Student: The target is a ketosteroid isomerase-related protein from Streptococcus.

Target sequence: MGMIEMTVDYKELVAQSYQAMAEGRIADFKAYFADQLVWKEAEGFPYGGVYHGIDAVVDHVHSRLGSEWMDYQATPKAYFVSENQVVVHGQYSGTYKKTNKFFRADFAHFYRFDEAGKVVNFIQVVDSALVQAAMTL

Starting minibinder: SEEEEEEDRKYYKEFMRILEKLEEAQENGGKNSKEAKELWEQLVELVEDNMDRFARFMKKPDFDDKFFYYKDH

This is the structural model for those sequences.
Amino acid sequence: MGMIEMTVDYKELVAQSYQAMAEGRIADFKAYFADQLVWKEAEGFPYGGVYHGIDAVVDHVHSRLGSEWMDYQATPKAYFVSENQVVVHGQYSGTYKKTNKFFRADFAHFYRFDEAGKVVNFIQVVDSALVQAAMTL
Amino acid sequence: SEEEEEEDRKYYKEFMRILEKLEEAQENGGKNSKEAKELWEQLVELVEDNMDRFARFMKKPDFDDKFFYYKDH
Repeated sequence: MGMIEMTVDYKELVAQSYQAMAEGRIADFKAYFADQLVWKEAEGFPYGGVYHGIDAVVDHVHSRLGSEWMDYQATPKAYFVSENQVVVHGQYSGTYKKTNKFFRADFAHFYRFDEAGKVVNFIQVVDSALVQAAMTL
Repeated sequence: SEEEEEEDRKYYKEFMRILEKLEEAQENGGKNSKEAKELWEQLVELVEDNMDRFARFMKKPDFDDKFFYYKDH
């Protein structure tokens, strides 16, 4: 680098956020997100909608994934970085408790970071038909 | 098939074209510019409409080498 500055590794931040959630480190997970976060959960996904702030996301999405599903995981597979934006391809997996049916579905996650290095926008894209099938007897 | 591979190549080129334009829009108008938001939404829609192509594309070894943004350089 020609000048001394902090280099933000957006891929690493995103990867660490997946690990924090996978390990149940919720306070650590929340710290990756900006106060003014807008999080769009895919409409066909069971907890679909637009959430404001990471507390709402954890309360309405992650908490329900933990209580309604066994072994629910979001497993990142590949990362693309463009400036302050990260696109992730990965796979969800889990077993819905009420049906005991397993599913696996590809996802794409879209992250945009603010200048403080916090996620300010998140969008989930997923083939929701696969998860819906697991929820149906 | 050769036709499916050609369609996957067209998808890859369009994905990359949108990303390049998004980077240009952010440099020209700022990260919160209207043009950057519109390009971001176009990229999301492209993936949403083509999830199986996106998944196949991301599994190719050559693709991974061309896409990851390295820190510290």

All structures and binding effects here come from computation, not measurement.

With W40F and M51L, would the binder hold on more firmly?

Tutor: No, less firmly, the predictions say, so neither is kept. In the binder's second helix, Trp40 lies against target Gln85, Phe110, Tyr111 and Ile123; in the third, Met51 meets target Asp106, Phe107 and Val125. The variant has no reliable pose, and either change could be responsible.

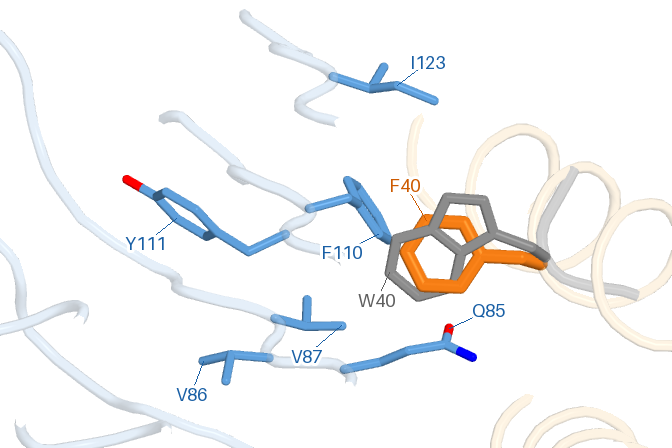
W40F overlaid on the earlier pose near target Phe110 and Ile123, with the old side chain gray, the new orange and target residues blue. Dashes in these pictures mark polar contacts in a single prediction; the discussion ignores those that don't recur across predictions.

Student: Do E23L and Y69V reduce binding?

Tutor: Yes, predicted binding falls sharply. Leucine removes a like-charge pairing between the binder's first helix and target Glu83, while binder Tyr69, on a strand, has no stable contact to lose. Those contacts don't explain the fall, and the new pose is uncertain.

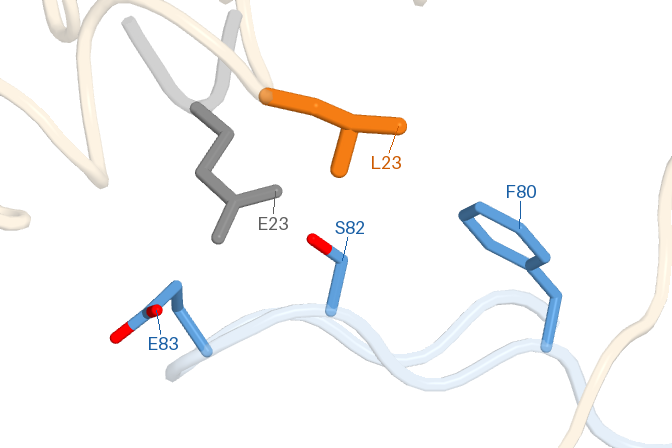
E23L beside target Phe80, Ser82 and Glu83.

Student: Which way does binding move with Q26Y, V44F and Y69M?

Tutor: It stays about flat in the model, so the starting design remains. Binder position 26 loses its hydrogen bond to target Asn84, and 69 stays unengaged. Binder Phe44 keeps target Phe110 and Ile123 and adds Arg112 and Asn121, though in a different pose.

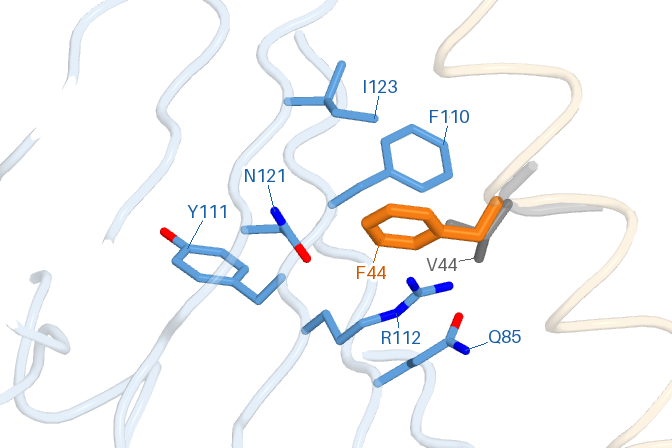
V44F near target Phe110, Arg112 and Ile123, with the old binder overlaid on the new pose.

Student: Should I prioritize V44A with A55V?

Tutor: Yes, predicted binding rises greatly, making this the best design so far. Binder Ala44 still touches target Phe110 and Ile123, and Val55 still touches target His89 and Asp106. Binder Gln26 gains hydrogen bonds to target Glu83 and Gln85. Trimming one helix and filling out the next may seat the binder better, but the credit can't be divided.

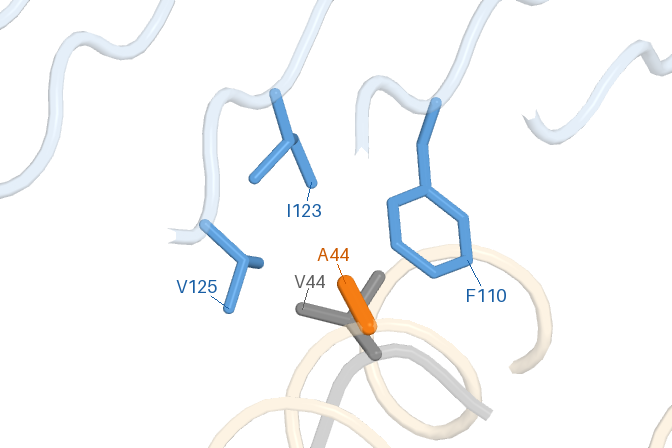
V44A beside target Phe110, Ile123 and Val125.

Student: So if I add F54L and F67M, does binding go down?

Tutor: Yes, the model shows a steep drop and no dependable pose. Binder Phe54 covers target Val87, His89 and Ala108, and Phe67, in a loop, rests on target Phe80. Leucine may be too small for the first patch, though both rings go at once.

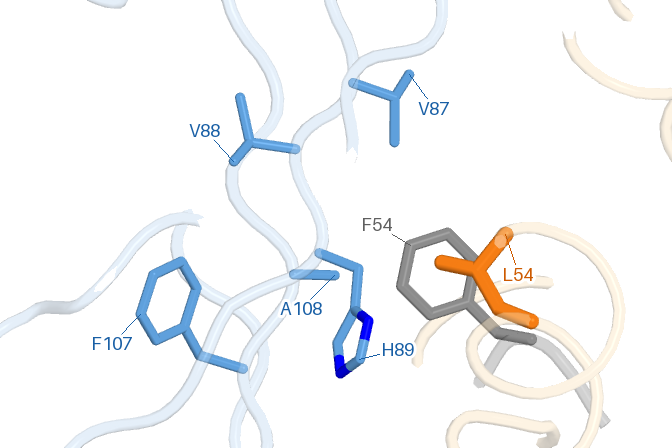
F54L overlaid on the earlier pose near target Val87, His89 and Ala108.

Student: Do E23R and V55N make it bind better?

Tutor: No, it is predicted to bind far worse, with its placement unresolved. Arginine might suit target Glu83, but it replaces a glutamate that now hydrogen-bonds to target Ser82. Asparagine puts a polar amide where valine packs against target His89 and Asp106, which may be costly.

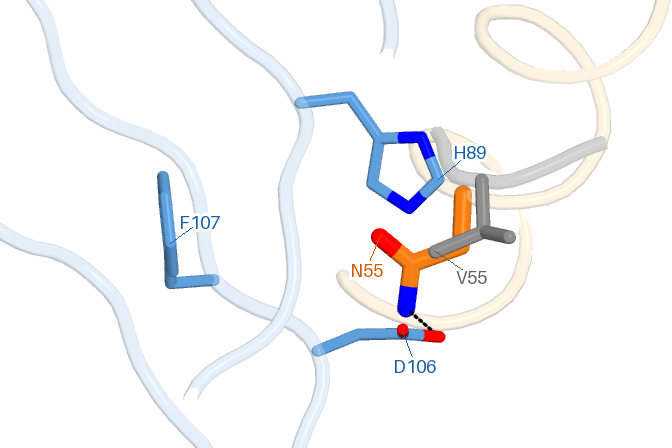
V55N beside target His89, Asp106 and Phe107.

Student: Would V47I and F63Y give a firmer hold?

Tutor: No, a much weaker one is expected. Binder position 47 touches target Phe110 before and after, and loop position 63 stays off the interface. Isoleucine might crowd the site, but the contacts leave the loss unexplained.

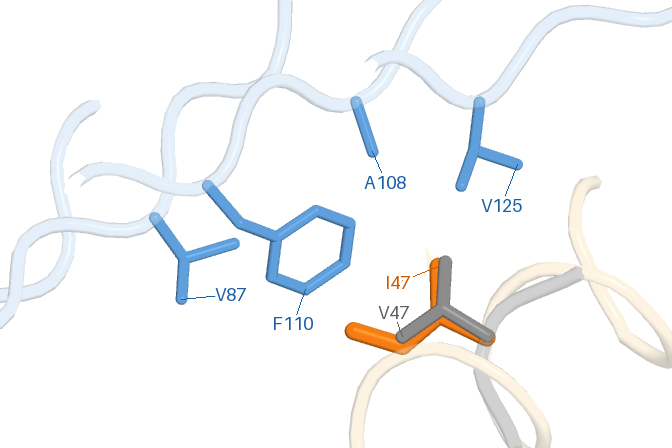
V47I among target Val87, Ala108, Phe110 and Val125.

Student: Do M16V and V55H reduce binding?

Tutor: Yes, heavily, by prediction. Binder position 16 loses its faint touch on target Phe80. Binder His55 keeps valine's neighbours and adds a hydrogen bond to target His89, yet that doesn't rescue the pair. A compact nonpolar group may fit there better.

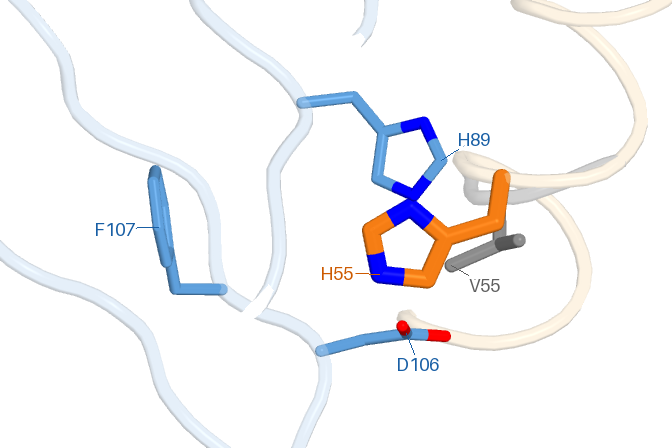
V55H beside target His89, Asp106 and Phe107.

Student: Where does binding go with K31V and K71V?

Tutor: Upward in the model, and both are carried forward. In the binder's loops, Val31 gives up lysine's contact with target Asn84 but keeps its backbone hydrogen bond to Arg112, while the previously unengaged position 71 pairs backbones with target Lys77. Valine favors extended backbones, and removing lysines may ease repulsion near these positive target residues.

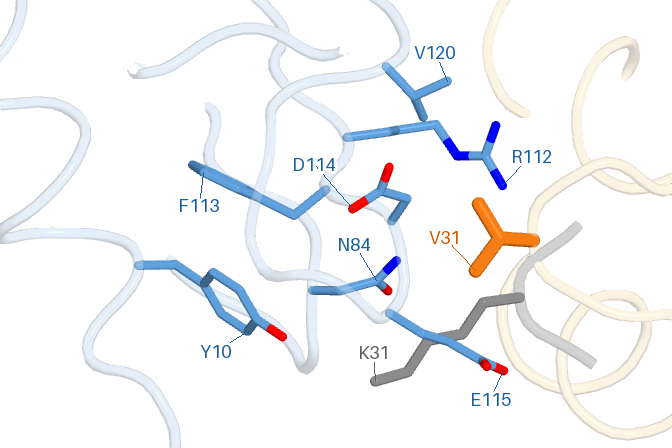
K31V near target Asn84, Arg112 and Asp114.

Student: Are F54N and V55Q worth prioritizing?

Tutor: No, computed binding falls a long way, and no trustworthy pose emerges. Polar amides replace the binder's nonpolar cover over target Val87, His89 and Ala108. Burying amides without good hydrogen-bond partners is costly, a plausible cause here.

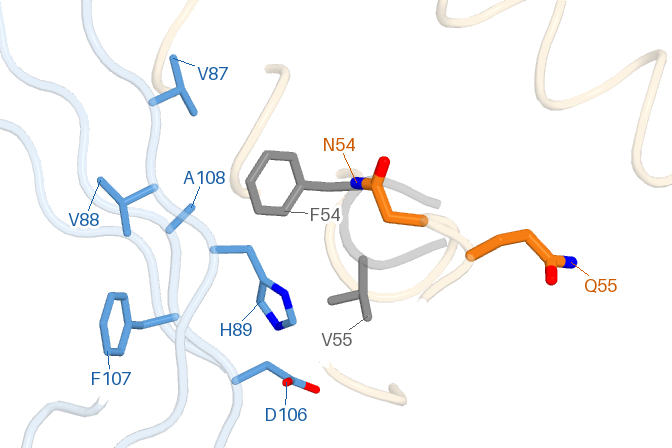
F54N and V55Q overlaid on the earlier pose near target Val87, His89 and Asp106.

Student: If I introduce F15L and L22I, does binding drop?

Tutor: Yes, the predicted drop is large. In the binder's first helix, Leu15 no longer reaches target Phe80, while Ile22 keeps leucine's contact with target Gln85. Losing the aromatic contact may matter, as may isoleucine's poorer fit to a helix.

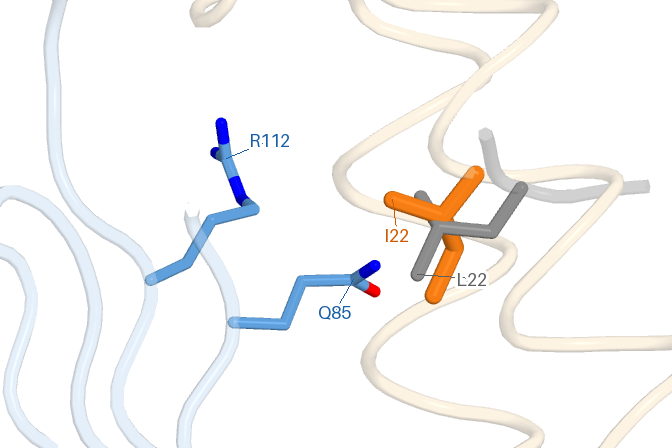
L22I beside target Gln85 and Arg112.

Student: Do L19D, L43Y and M51T improve binding?

Tutor: No, modelled binding is far worse. Binder Asp19 hydrogen-bonds to target Ser82 but sets a charge against Phe80. Binder Tyr43 makes fuller contact with target Phe110 and reaches Val87. Binder Thr51, however, loses methionine's contacts with target Asp106 and Phe107 and only grazes Val125. The misplaced charge and shorter reach may outweigh the gains.

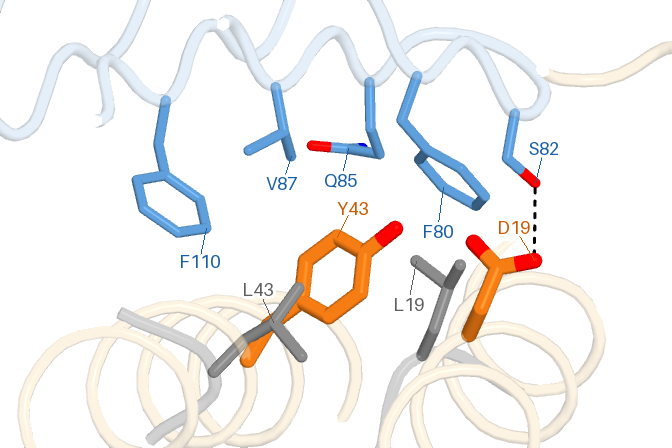
L19D and L43Y near target Phe80, Ser82, Val87 and Phe110.

Student: Would it hold more firmly with L22E and F67E?

Tutor: No, about as firmly as before, by prediction, so neither is kept. Binder Glu22 trades packing on target Gln85 for a hydrogen bond, plus a salt bridge to Arg112. Binder Glu67 loses the ring contact with target Phe80 but pairs backbones with Val81. Gains and losses may cancel.

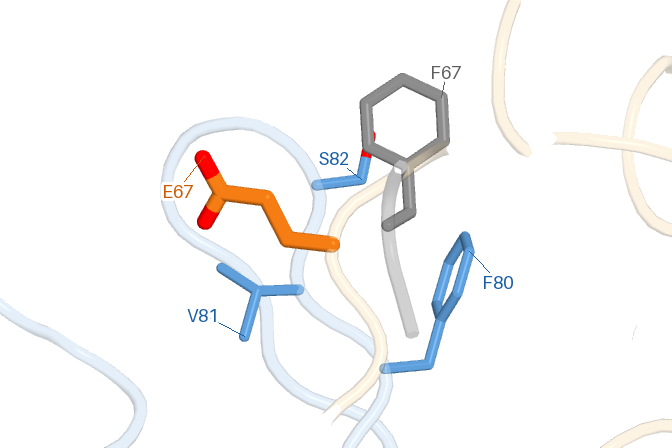
F67E beside target Phe80, Val81 and Ser82.

Student: Do L22Y and K37I reduce binding?

Tutor: No, they increase predicted binding, giving a new best design so far. Binder Tyr22 reaches beyond leucine's partner, target Gln85, to lie against Arg112 and hydrogen-bond with it and Asn84. A ring with a polar tip seems suited to this polar patch. Binder Ile37, like the lysine, only brushes target Arg112 and Asn121, but removing its charge may help too.

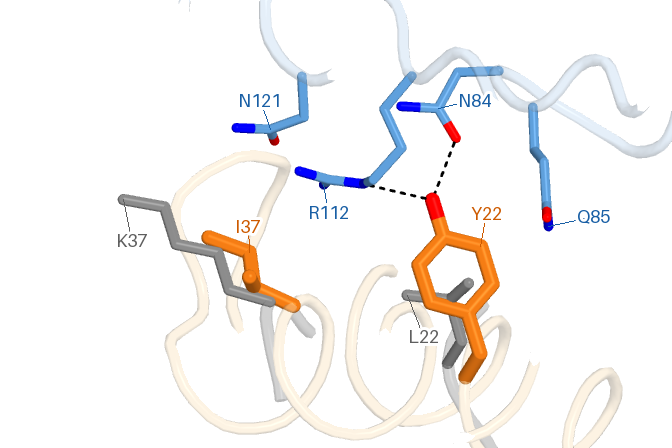
L22Y and K37I near target Asn84, Gln85, Arg112 and Asn121.

Student: Which direction does binding take with E23R, Q26W and Y70M?

Tutor: Steeply downward in the model. Binder Arg23 forms a salt bridge with target Glu83 but loses the bond to Ser82, and Met70 settles on target Ala78. Binder Trp26 touches target Asn84, but glutamine's hydrogen bonds to Asn84 and Arg112 vanish, as do those of binder Tyr22. Losing that network probably outweighs the salt bridge.

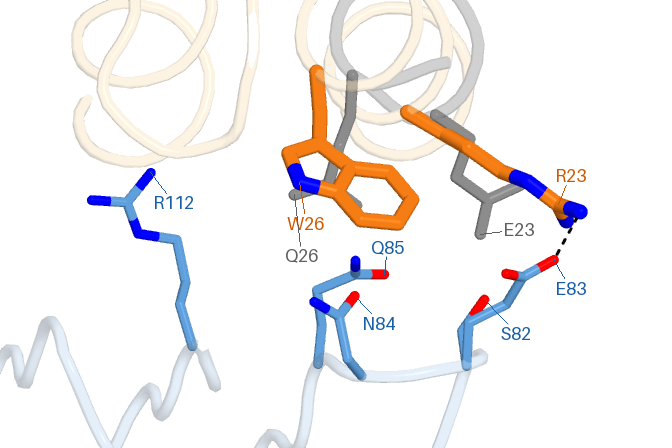
Q26W and E23R near target Ser82, Glu83, Asn84 and Arg112.

Student: Should I prioritize L19V, E23N and W40F?

Tutor: Yes, predicted binding rises, and all three stay. Binder Val19 keeps target Phe80 while leaving Ser82. Binder Asn23 preserves the bond to target Ser82 without a negative charge beside Glu83, plausibly a benefit. Binder Phe40 retains most of tryptophan's packing but loses its hydrogen bond to target Gln85. W40F also appears in the weaker first round, so its partner change or its surroundings must matter.

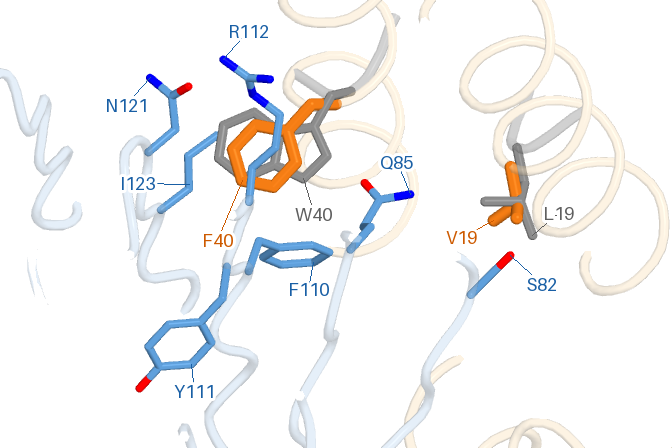
W40F and L19V near target Ser82, Gln85, Phe110 and Ile123.

Student: Which design comes out best overall?

Tutor: That one, predicted to bind far better than the start, with a confidently modelled interface. It carries L19V, L22Y, E23N, K31V, K37I, W40F, V44A, A55V and K71V.

Final sequence: SEEEEEEDRKYYKEFMRIVEKYNEAQENGGVNSKEAIELFEQLAELVEDNMDRFVRFMKKPDFDDKFFYYVDH

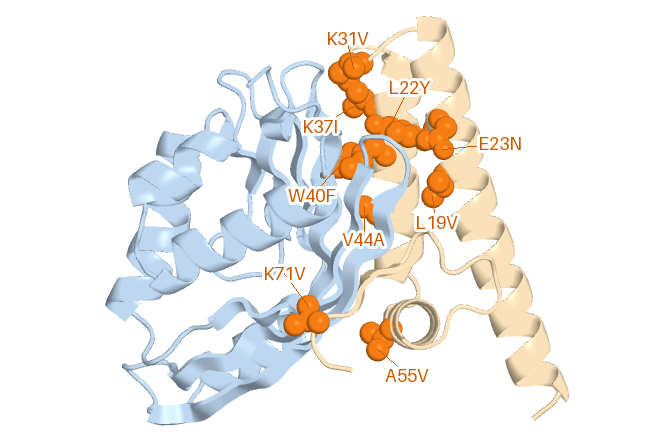
The final complex, with the target pale blue, the binder pale orange and the changed side chains as orange spheres.

Student: What does this target want from a binder?

Tutor: The predictions favor nonpolar cover across its strands, though every round combines changes, so individual preferences are inferred. Binder Phe40, small Ala44 and Val47 cover target Phe110 or Ile123. Long Met51 reaches target Phe107 and Val125, while aromatic Phe54, compact Val55 and Met58 surround target His89. Binder Phe15, Met16 and Val19 meet target Phe80.

At the polar edge, the predictions favor neutral hydrogen bonders: binder Tyr22 and Gln26 for target Asn84, and Asn23 for Ser82. They also favor nonpolar residues over lysines at binder 31, 37 and 71, with backbone pairing along target Lys77, Tyr79 and Val81.

Changes to avoid, on these predictions, include polar residues at binder 54 or 55, shorter ones at 15 or 51, aspartate at 19 and arginine at 23. An added hydrogen bond or salt bridge is no gain if the surrounding fit suffers.